Mutating a nanobody against MPT70

A surface that sets oily side chains beside flexible, positively charged lysines poses a double problem: a binder must cover the hydrophobic groups without stranding the charges away from water or a polar partner. The site considered here, on the bacterial immunogenic protein MPT70, is such a surface.

Target sequence: MDNTLRGTGPFTLFAPIDKAFERLPQETKDTLWANKSKLKQVLSYHVVKGKLTADDLKDGQQIQTLEGHKFTVRRDGGTIYIDKAVLKVSNIPCSNGELHVLEDVIMPPLAK

Starting nanobody sequence: QVQLVQSGGGLVQAGGSLRLSCAASVRFAFLLDIGWYRQAPGKQRELVADIIAPGGTNYADSGKGRFTISRDNAKNTVYLQMNRLKPEDTAVYYCHADSLLEPDGEAWGQGTQVTVSS

Predicted complex (target, then binder):
């Protein structure tokens, strides 16, 4: 209900590489491409309100996404994980905030 | 609010070409999709082509093989190249985007007339 209040940046996007979408199970891809609302839900799980650099992502932190559910940050051996996805490239500035690149697609808990 | 500003269009003879442009007020990374619809008099607005995150393209059958959608991320601009135009392509063309950043984040450009004479 309050998503209209979140429309004014900045935002941080955790963008999967193109290959990450290709690696999804075919059933999942078929579902997402057939249902734009569900695709928007999944993509919104990759967006966070506020500007978050890699240093802002603390081990064990749970961060609420624009989709509504939280993902969990894990730091291990110098590698940052967003849920199970490796953060490949970080701290790419953009006009509406910050961009990070993920190795894999992250899925909200309720998306099938 | 995402704003979409269109340019291009006009009158062209059958067989000719036009390129439509649409500049978005936000980076494309924050859009679910961006593309083009058209509406001829007395007809429903229909999809022409779009680019959907993560970068897939879709084309309506009516323009497939003749129309090409592309984007310039540095300029936040999407283009529709229309070749081998037919009188049936005559319509008002609208840029459309759906944003990840706003609830009901749908945005429409102002529309541009394309007229193809026989």
């Amino acid at each position: 209900m309050d998503n209209t209040l979140r429309g004014t940046g900045p935002f941080t996007l955790f963008a999967p590489i193109d290959k990450a979408f290709e690696r999804l199970p075919q059933e999942t891809k078929d579902t997402l491409w057939a249902n734009k609302s569900k695709l928007k839900q999944v993509l919104s799980y990759h967006v966070v309100k506020g500007k978050l650099t890699a240093d802002d992502l603390k081990d064990g932190q749970q961060i609420q996404t624009l989709e509504g559910h939280k993902f969990t940050v894990r730091r291990d051996g110098g590698t940052i994980y967003i849920d199970k996805a490796v953060l490949k490239v970080s701290n790419i500035p953009c006009s509406n905030g910050e961009l990070h690149v993920l190795e894999d697609v992250i899925m909200p808990p309720l998306a099938k | 609010q995402v704003q979409l500003v269109q340019s291009g269009g006009g009158l062209v003879q059958a067989g000719g070409s036009l390129r439509l442009s649409c500049a978005a007020s936000v980076r494309f990374a924050f859009l679910l999709d961006i593309g083009w619809y058209r509406q001829a008099p007395g007809k429903q607005r229909e999809l022409v082509a779009d680019i959907i995150a993560p970068g897939g393209t879709n084309y309506a059958d009516s323009g497939k093989g003749r129309f090409t959608i592309s984007r310039d991320n540095a300029k936040n601009t999407v283009y529709l190249q229309m070749n081998r135009l037919k009188p049936e392509d005559t319509a008002v063309y609208y840029c459309h985007a759906d944003s990840l950043l706003e609830p009901d984040g749908e945005a429409w450009g102002q529309g541009t007339q394309v007229t193809v004479s026989s």

Every structure and every effect on binding came from a computational prediction, and none was measured. Residues are numbered sequentially along each chain, without an antibody numbering scheme.

At the start, all three binding loops reached the target. In CDR1, Phe30 lay against target Phe11, Leu13 and Cys94. In CDR2, Pro54 met target Phe21 and Trp33, and in CDR3, Leu100 rested on target Lys40 and Leu43. Each trial mutated the working design, meaning the best one so far.

Trial 1. Mutating Leu32 to Phe in CDR1 lowered predicted affinity. The leucine had packed against Lys36, Leu39 and Lys40 on a helical stretch of the target, whereas the mutant could not be placed with confidence. A broad, rigid ring may have fitted there less well than a branched aliphatic chain.

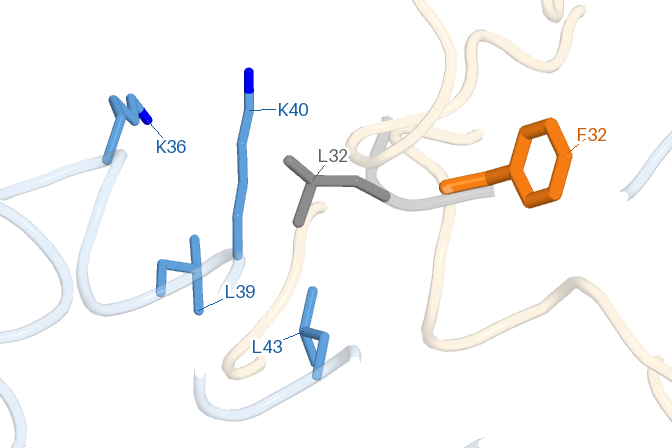
Leu32 to Phe beside target Lys36, Leu39, Lys40 and Leu43, with the old side chain gray, the new one orange and target residues blue. Only one of the repeated predictions is pictured each time, with dashes for its possible hydrogen bonds; some don't hold up in repeat predictions, and the text doesn't count them.

Trial 2. Gly105 to Trp in CDR3 was computed to be unfavorable. The glycine had made no lasting contact with the target, yet tryptophan left the binding mode uncertain. The contacts did not explain this result.

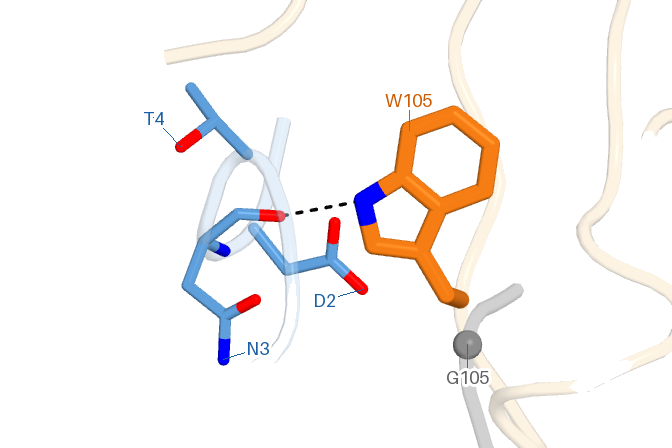
Gly105 to Trp, with target Asp2, Asn3 and Thr4.

Trial 3. With Asp98 to Leu in CDR3, predicted affinity was lower. The aspartate had formed a salt bridge with target Lys40, and no reliable complex emerged without it. Leucine cannot pair with a charge, which probably accounted for the loss.

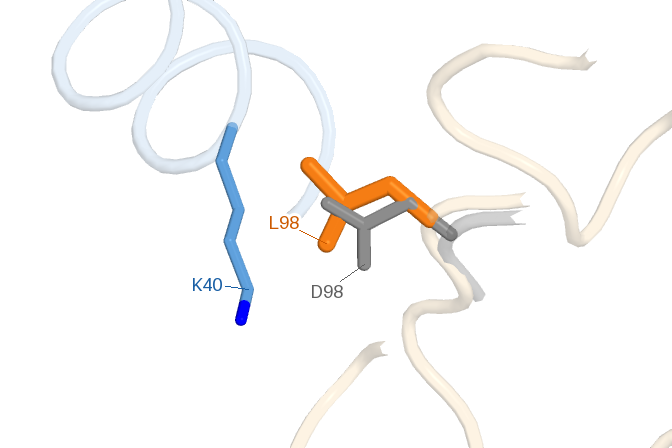
Asp98 to Leu, with target Lys40.

Trial 4. Ile52 to Gln in CDR2 gave lower predicted affinity. The isoleucine had only grazed target Lys36 and Leu39, but the glutamine variant had no dependable placement. Even this marginal position may have preferred a nonpolar side chain.

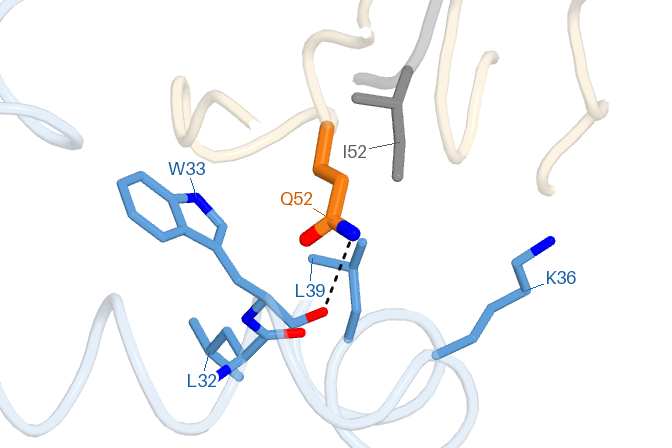
Ile52 to Gln, with the target's Leu32, Trp33, Lys36 and Leu39.

Trial 5. Ser99 to Pro in CDR3 left predicted affinity about the same. The nanobody shifted, losing the backbone hydrogen bond from position 99 to target Lys40 and the contact of its Phe30 with target Phe11. In apparent compensation, binder Asp98 gained a salt bridge to target Lys36, and binder Leu101 reached target Val47. The mutation was not kept.

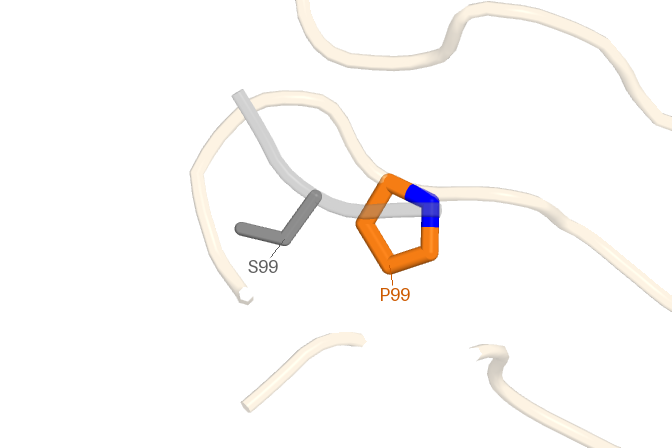
Ser99 to Pro, with no target residue near enough to draw.

Trial 6. Changing Leu32 to Lys in CDR1 was computed to be unfavorable. The leucine's packing gave way to an uncertain binding mode. A positive charge placed next to target Lys36 and Lys40 was plausibly repelled.

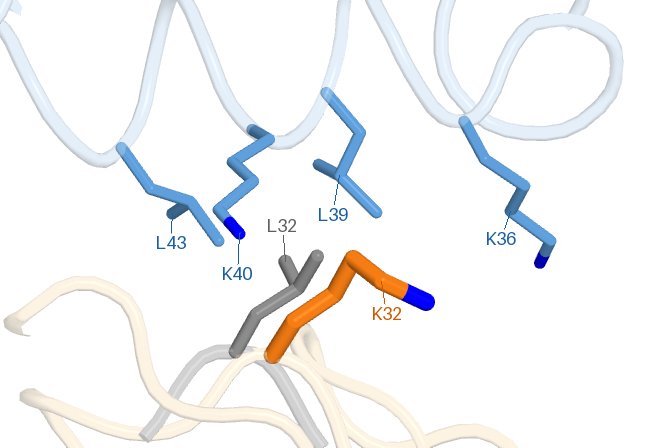
Leu32 to Lys, with target Lys36, Leu39, Lys40 and Leu43.

Trial 7. After Asp33 to Tyr in CDR1, predicted affinity was essentially unchanged. A salt bridge with target Lys36 became a glancing touch, and binder Leu32 stopped packing on that lysine. This suggested that the bridge contributed little overall. The starting sequence remained the working design.

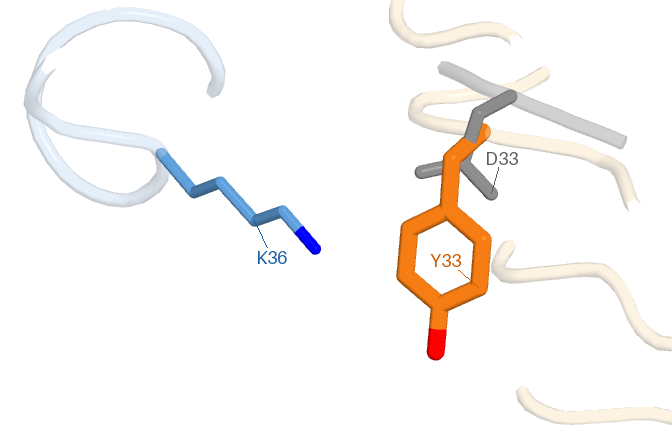
Asp33 to Tyr, with target Lys36.

Trial 8. Ile52 to Phe in CDR2 and Leu100 to Ala in CDR3 together lowered predicted affinity. The isoleucine had brushed target Lys36 and Leu39, while the leucine had covered Lys40 and Leu43. The double mutant could not be positioned reliably. Lost packing at 100, added bulk at 52, or both could have been responsible.

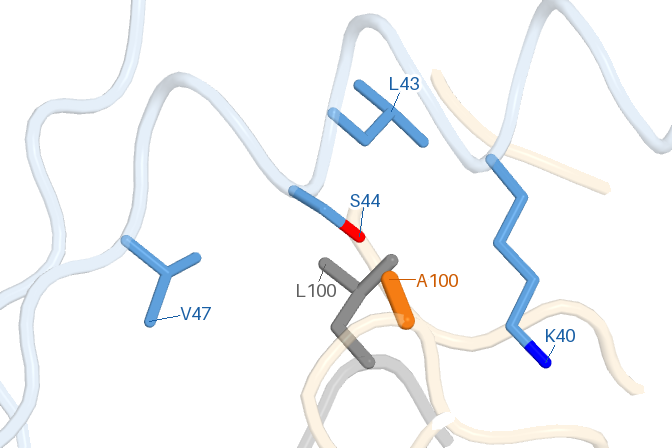
Leu100 to Ala, with target Lys40, Leu43, Ser44 and Val47.

Trial 9. With Asp33 to Ser in CDR1, predicted affinity was higher, and the mutation entered the working design. Serine gave up the salt bridge to target Lys36 and made no stable contact itself, but binder Phe30 gained packing on target Val47. Since tyrosine had also removed the charge, to no benefit, serine's smaller size may have helped the loop settle.

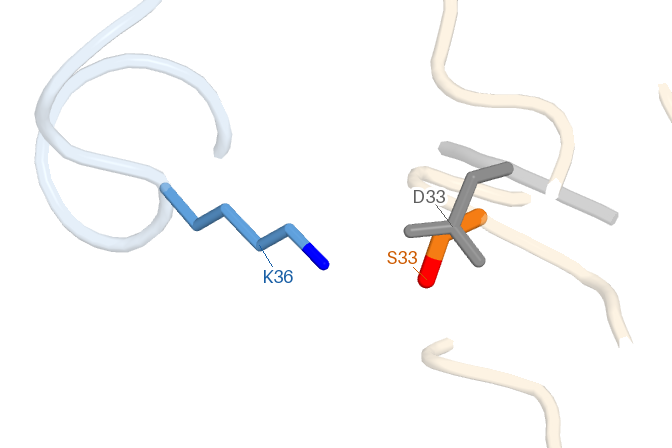
Asp33 to Ser, with target Lys36.

Trial 10. Ser99 to Arg in CDR3 was computed to be strongly unfavorable. The serine's backbone had hydrogen-bonded to target Lys40, whereas arginine yielded no trustworthy complex. A long, positive side chain may have disturbed the loop beside that lysine.

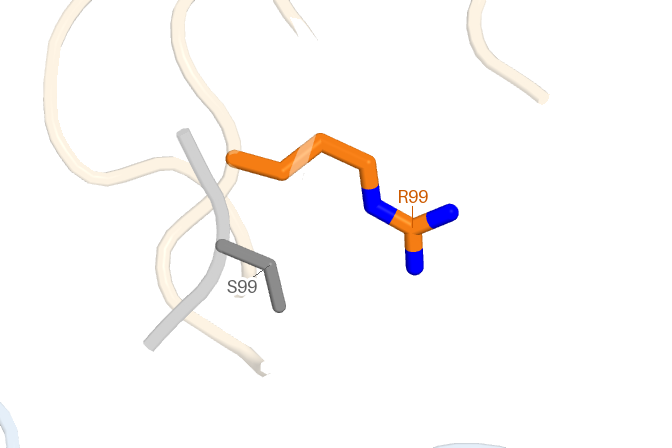
Ser99 to Arg, with no target residue close enough to show.

Trial 11. Arg27 to Ser in CDR1 and Gly55 to Lys in CDR2 raised predicted affinity, and both were carried forward. Position 27 traded the backbone hydrogen bond it then made to target Asn96 for light contact with Ser95 and Asn96. Where glycine had no steady partner, Lys55 lay against target Trp33 and hydrogen-bonded to its backbone. Binder Pro54 also gained packing on target Leu39. The new CDR2 contacts offered a plausible explanation, but neither mutation was tested alone.

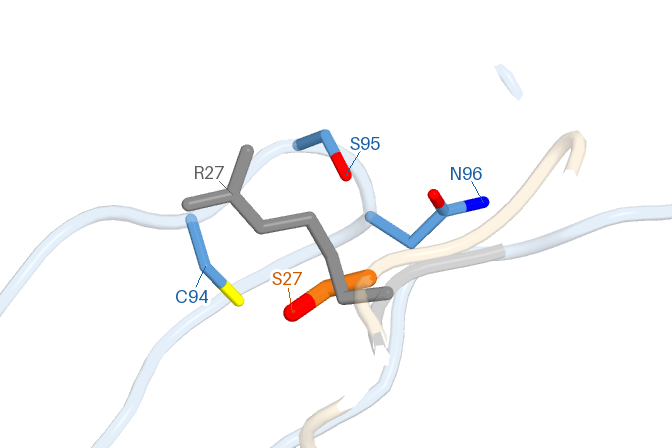
Arg27 to Ser, with target Cys94, Ser95 and Asn96.

Trial 12. Combining Pro54 to Leu in CDR2 with Gly105 to Val in CDR3 gave lower predicted affinity. Leu54 retained target Phe21 and Leu39 but lost Trp33, and position 105 lost its faint contact with target Lys40. That lysine also lost packing from binder Asp98 and a backbone hydrogen bond from binder Glu102. Either loop could have caused the decline.

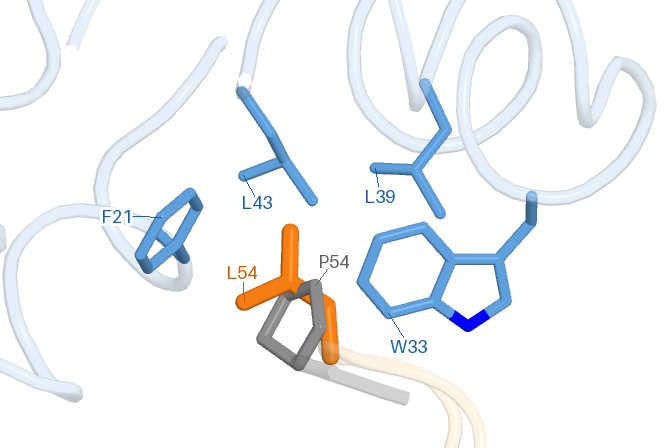
Pro54 to Leu, with target Phe21, Trp33, Leu39 and Leu43.

Trial 13. Ser99 to Pro, now made in the updated working design, gave much lower predicted affinity. Proline kept the backbone hydrogen bond to target Lys40, but those from binder Glu102 and Pro103 disappeared, as did the packing of binder Asp98 on that lysine. Its ring may have been incompatible with this arrangement of CDR3. The mutation had been neutral in trial 5, so its computed effect depended on the surrounding sequence.

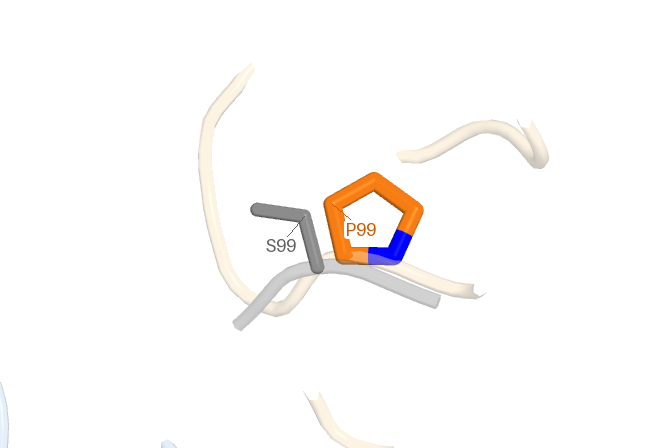
Ser99 to Pro, with no target residue within drawing range.

Trial 14. Ser33 to Gly in CDR1 and Ser99 to Leu in CDR3 were together computed to be highly unfavorable. The first serine had skimmed target Lys36, and the second had bonded through its backbone to Lys40. With both replaced, the binding mode was unresolved. A disturbed CDR3 would fit trials 10 and 13, although glycine may also have loosened CDR1.

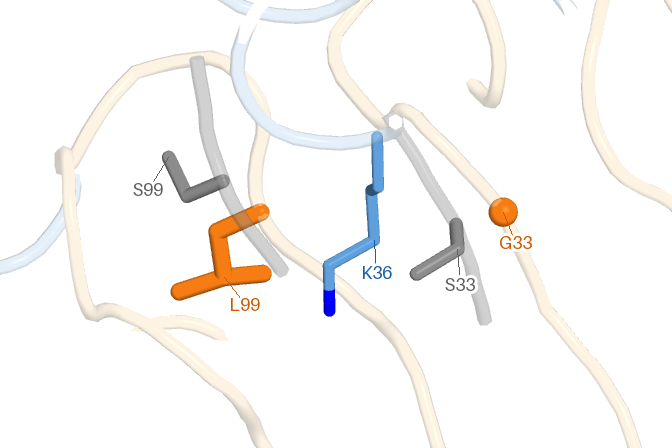
Ser99 to Leu and Ser33 to Gly, with target Lys36.

Trial 15. Mutating Pro54 to Tyr in CDR2 gave much higher predicted affinity, and this variant became the working design. Proline had contacted target Phe21, Trp33 and Leu39. Tyrosine packed against target Pro16, Asp18, Phe21, Trp33 and Leu43, and hydrogen-bonded to the backbone of Pro16. A ring spanning this largely hydrophobic patch, anchored by its hydroxyl, probably outweighed the loss of the Leu39 contact and of binder Asp98's packing on target Lys40.

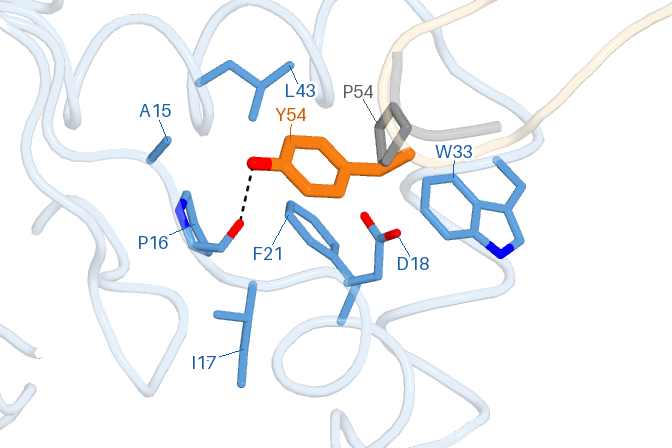
Pro54 to Tyr, with target residues including Pro16, Asp18, Phe21, Trp33 and Leu43.

Trial 16. With Lys55 to Arg in CDR2 and Leu101 to Val in CDR3, predicted affinity was lower. Arginine preserved both interactions with target Trp33, and valine kept target Phe11 while adding Leu66. However, binder Leu100 left target Val47, and binder Glu102 lost its backbone bond to target Lys40. These indirect losses may explain why a conservative pair of mutations carried a cost.

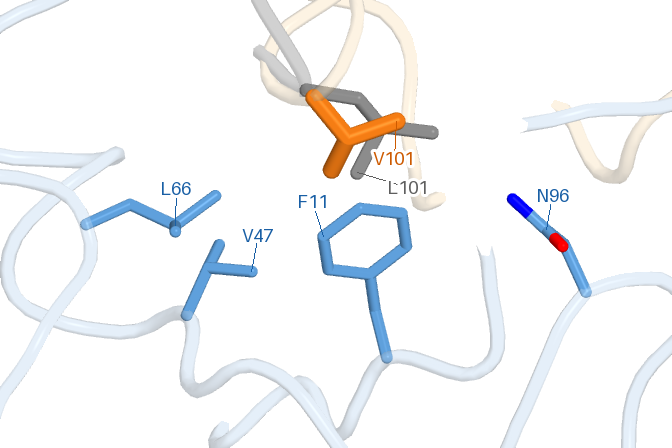
Leu101 to Val, with target Phe11, Val47, Leu66 and Asn96.

Trial 17. Leu32 to Asp and Ser33 to Phe, both in CDR1, sharply lowered predicted affinity. No convincing complex was modelled. Aspartate removed the nonpolar chain that had rested on target Lys36, Leu39 and Lys40, and phenylalanine added bulk where serine had just reached Lys36. Their effects could not be separated, but a charge opposite to the lysines did not rescue the pair.

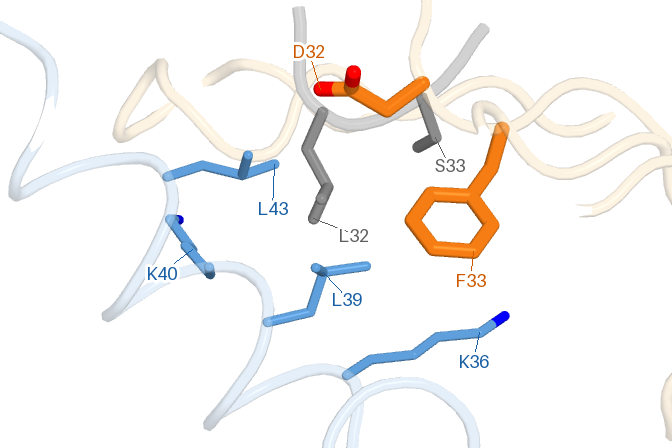
Leu32 to Asp and Ser33 to Phe, with target Lys36, Leu39, Lys40 and Leu43.

Trial 18. Ile52 to Tyr with Lys55 to Leu, both in CDR2, was computed to be unfavorable. Tyrosine maintained the packing on target Lys36 that isoleucine had by then acquired. Leu55 touched target Trp33, Lys36 and Leu39 but gave up the hydrogen bond to the Trp33 backbone. Binder Leu32 also lost target Lys36, and binder Tyr54 lost target Trp33, suggesting that the new side chains competed with their neighbors.

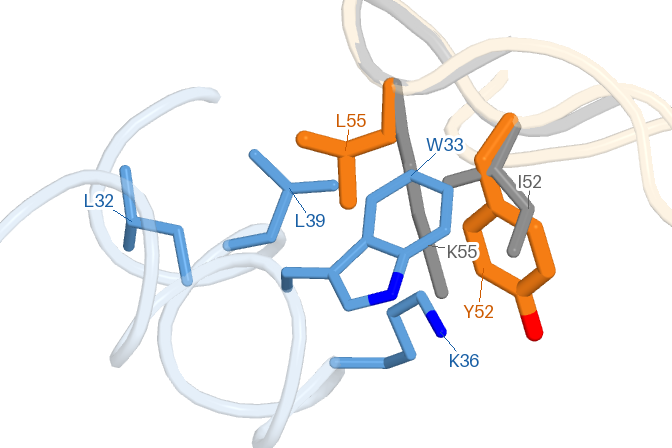
Lys55 to Leu and Ile52 to Tyr, with the target's Leu32, Trp33, Lys36 and Leu39.

The best design overall came from trial 15 and carried Arg27 to Ser, Asp33 to Ser, Pro54 to Tyr and Gly55 to Lys. Its interface was modelled with confidence, and its predicted affinity was much higher than at the start.

Final sequence: QVQLVQSGGGLVQAGGSLRLSCAASVSFAFLLSIGWYRQAPGKQRELVADIIAYKGTNYADSGKGRFTISRDNAKNTVYLQMNRLKPEDTAVYYCHADSLLEPDGEAWGQGTQVTVSS

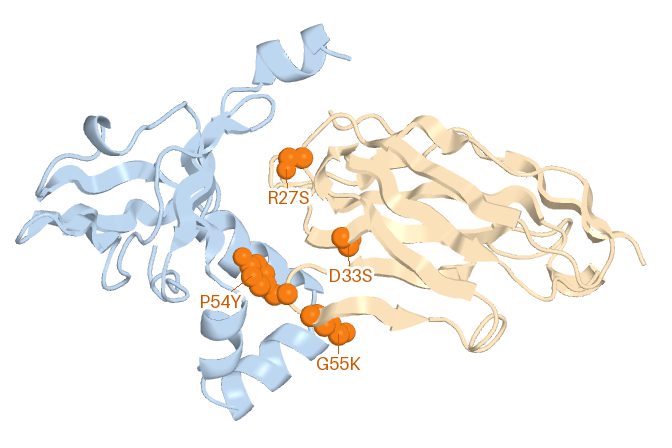
The whole final complex, with MPT70 pale blue, the nanobody pale orange and side chains that differ from the start as orange spheres.

Against MPT70, the predictions favored broad hydrophobic packing combined with well-placed polar bonds. The clearest preference was for tyrosine at binder position 54, covering target Phe21 and Trp33 while bonding to the Pro16 backbone. Beside it, binder Lys55 offered target Trp33 both packing and a hydrogen bond, although its benefit was never isolated. The nanobody's nonpolar Phe30, Leu32, Ile52, Leu100 and Leu101 supplied the remaining packing.

The target's lysines called for different treatment. Lys40 was held by binder Asp98 and the backbones of Ser99, Glu102 and Pro103, whereas near Lys36 a small, neutral serine at binder position 33 was favored over a salt bridge. The predictions argued against an aromatic or charged residue at binder position 32, glutamine at 52, loss of the acid at 98, tryptophan at 105, and bulky or rigid replacements for Ser99 once CDR3 was arranged around target Lys40.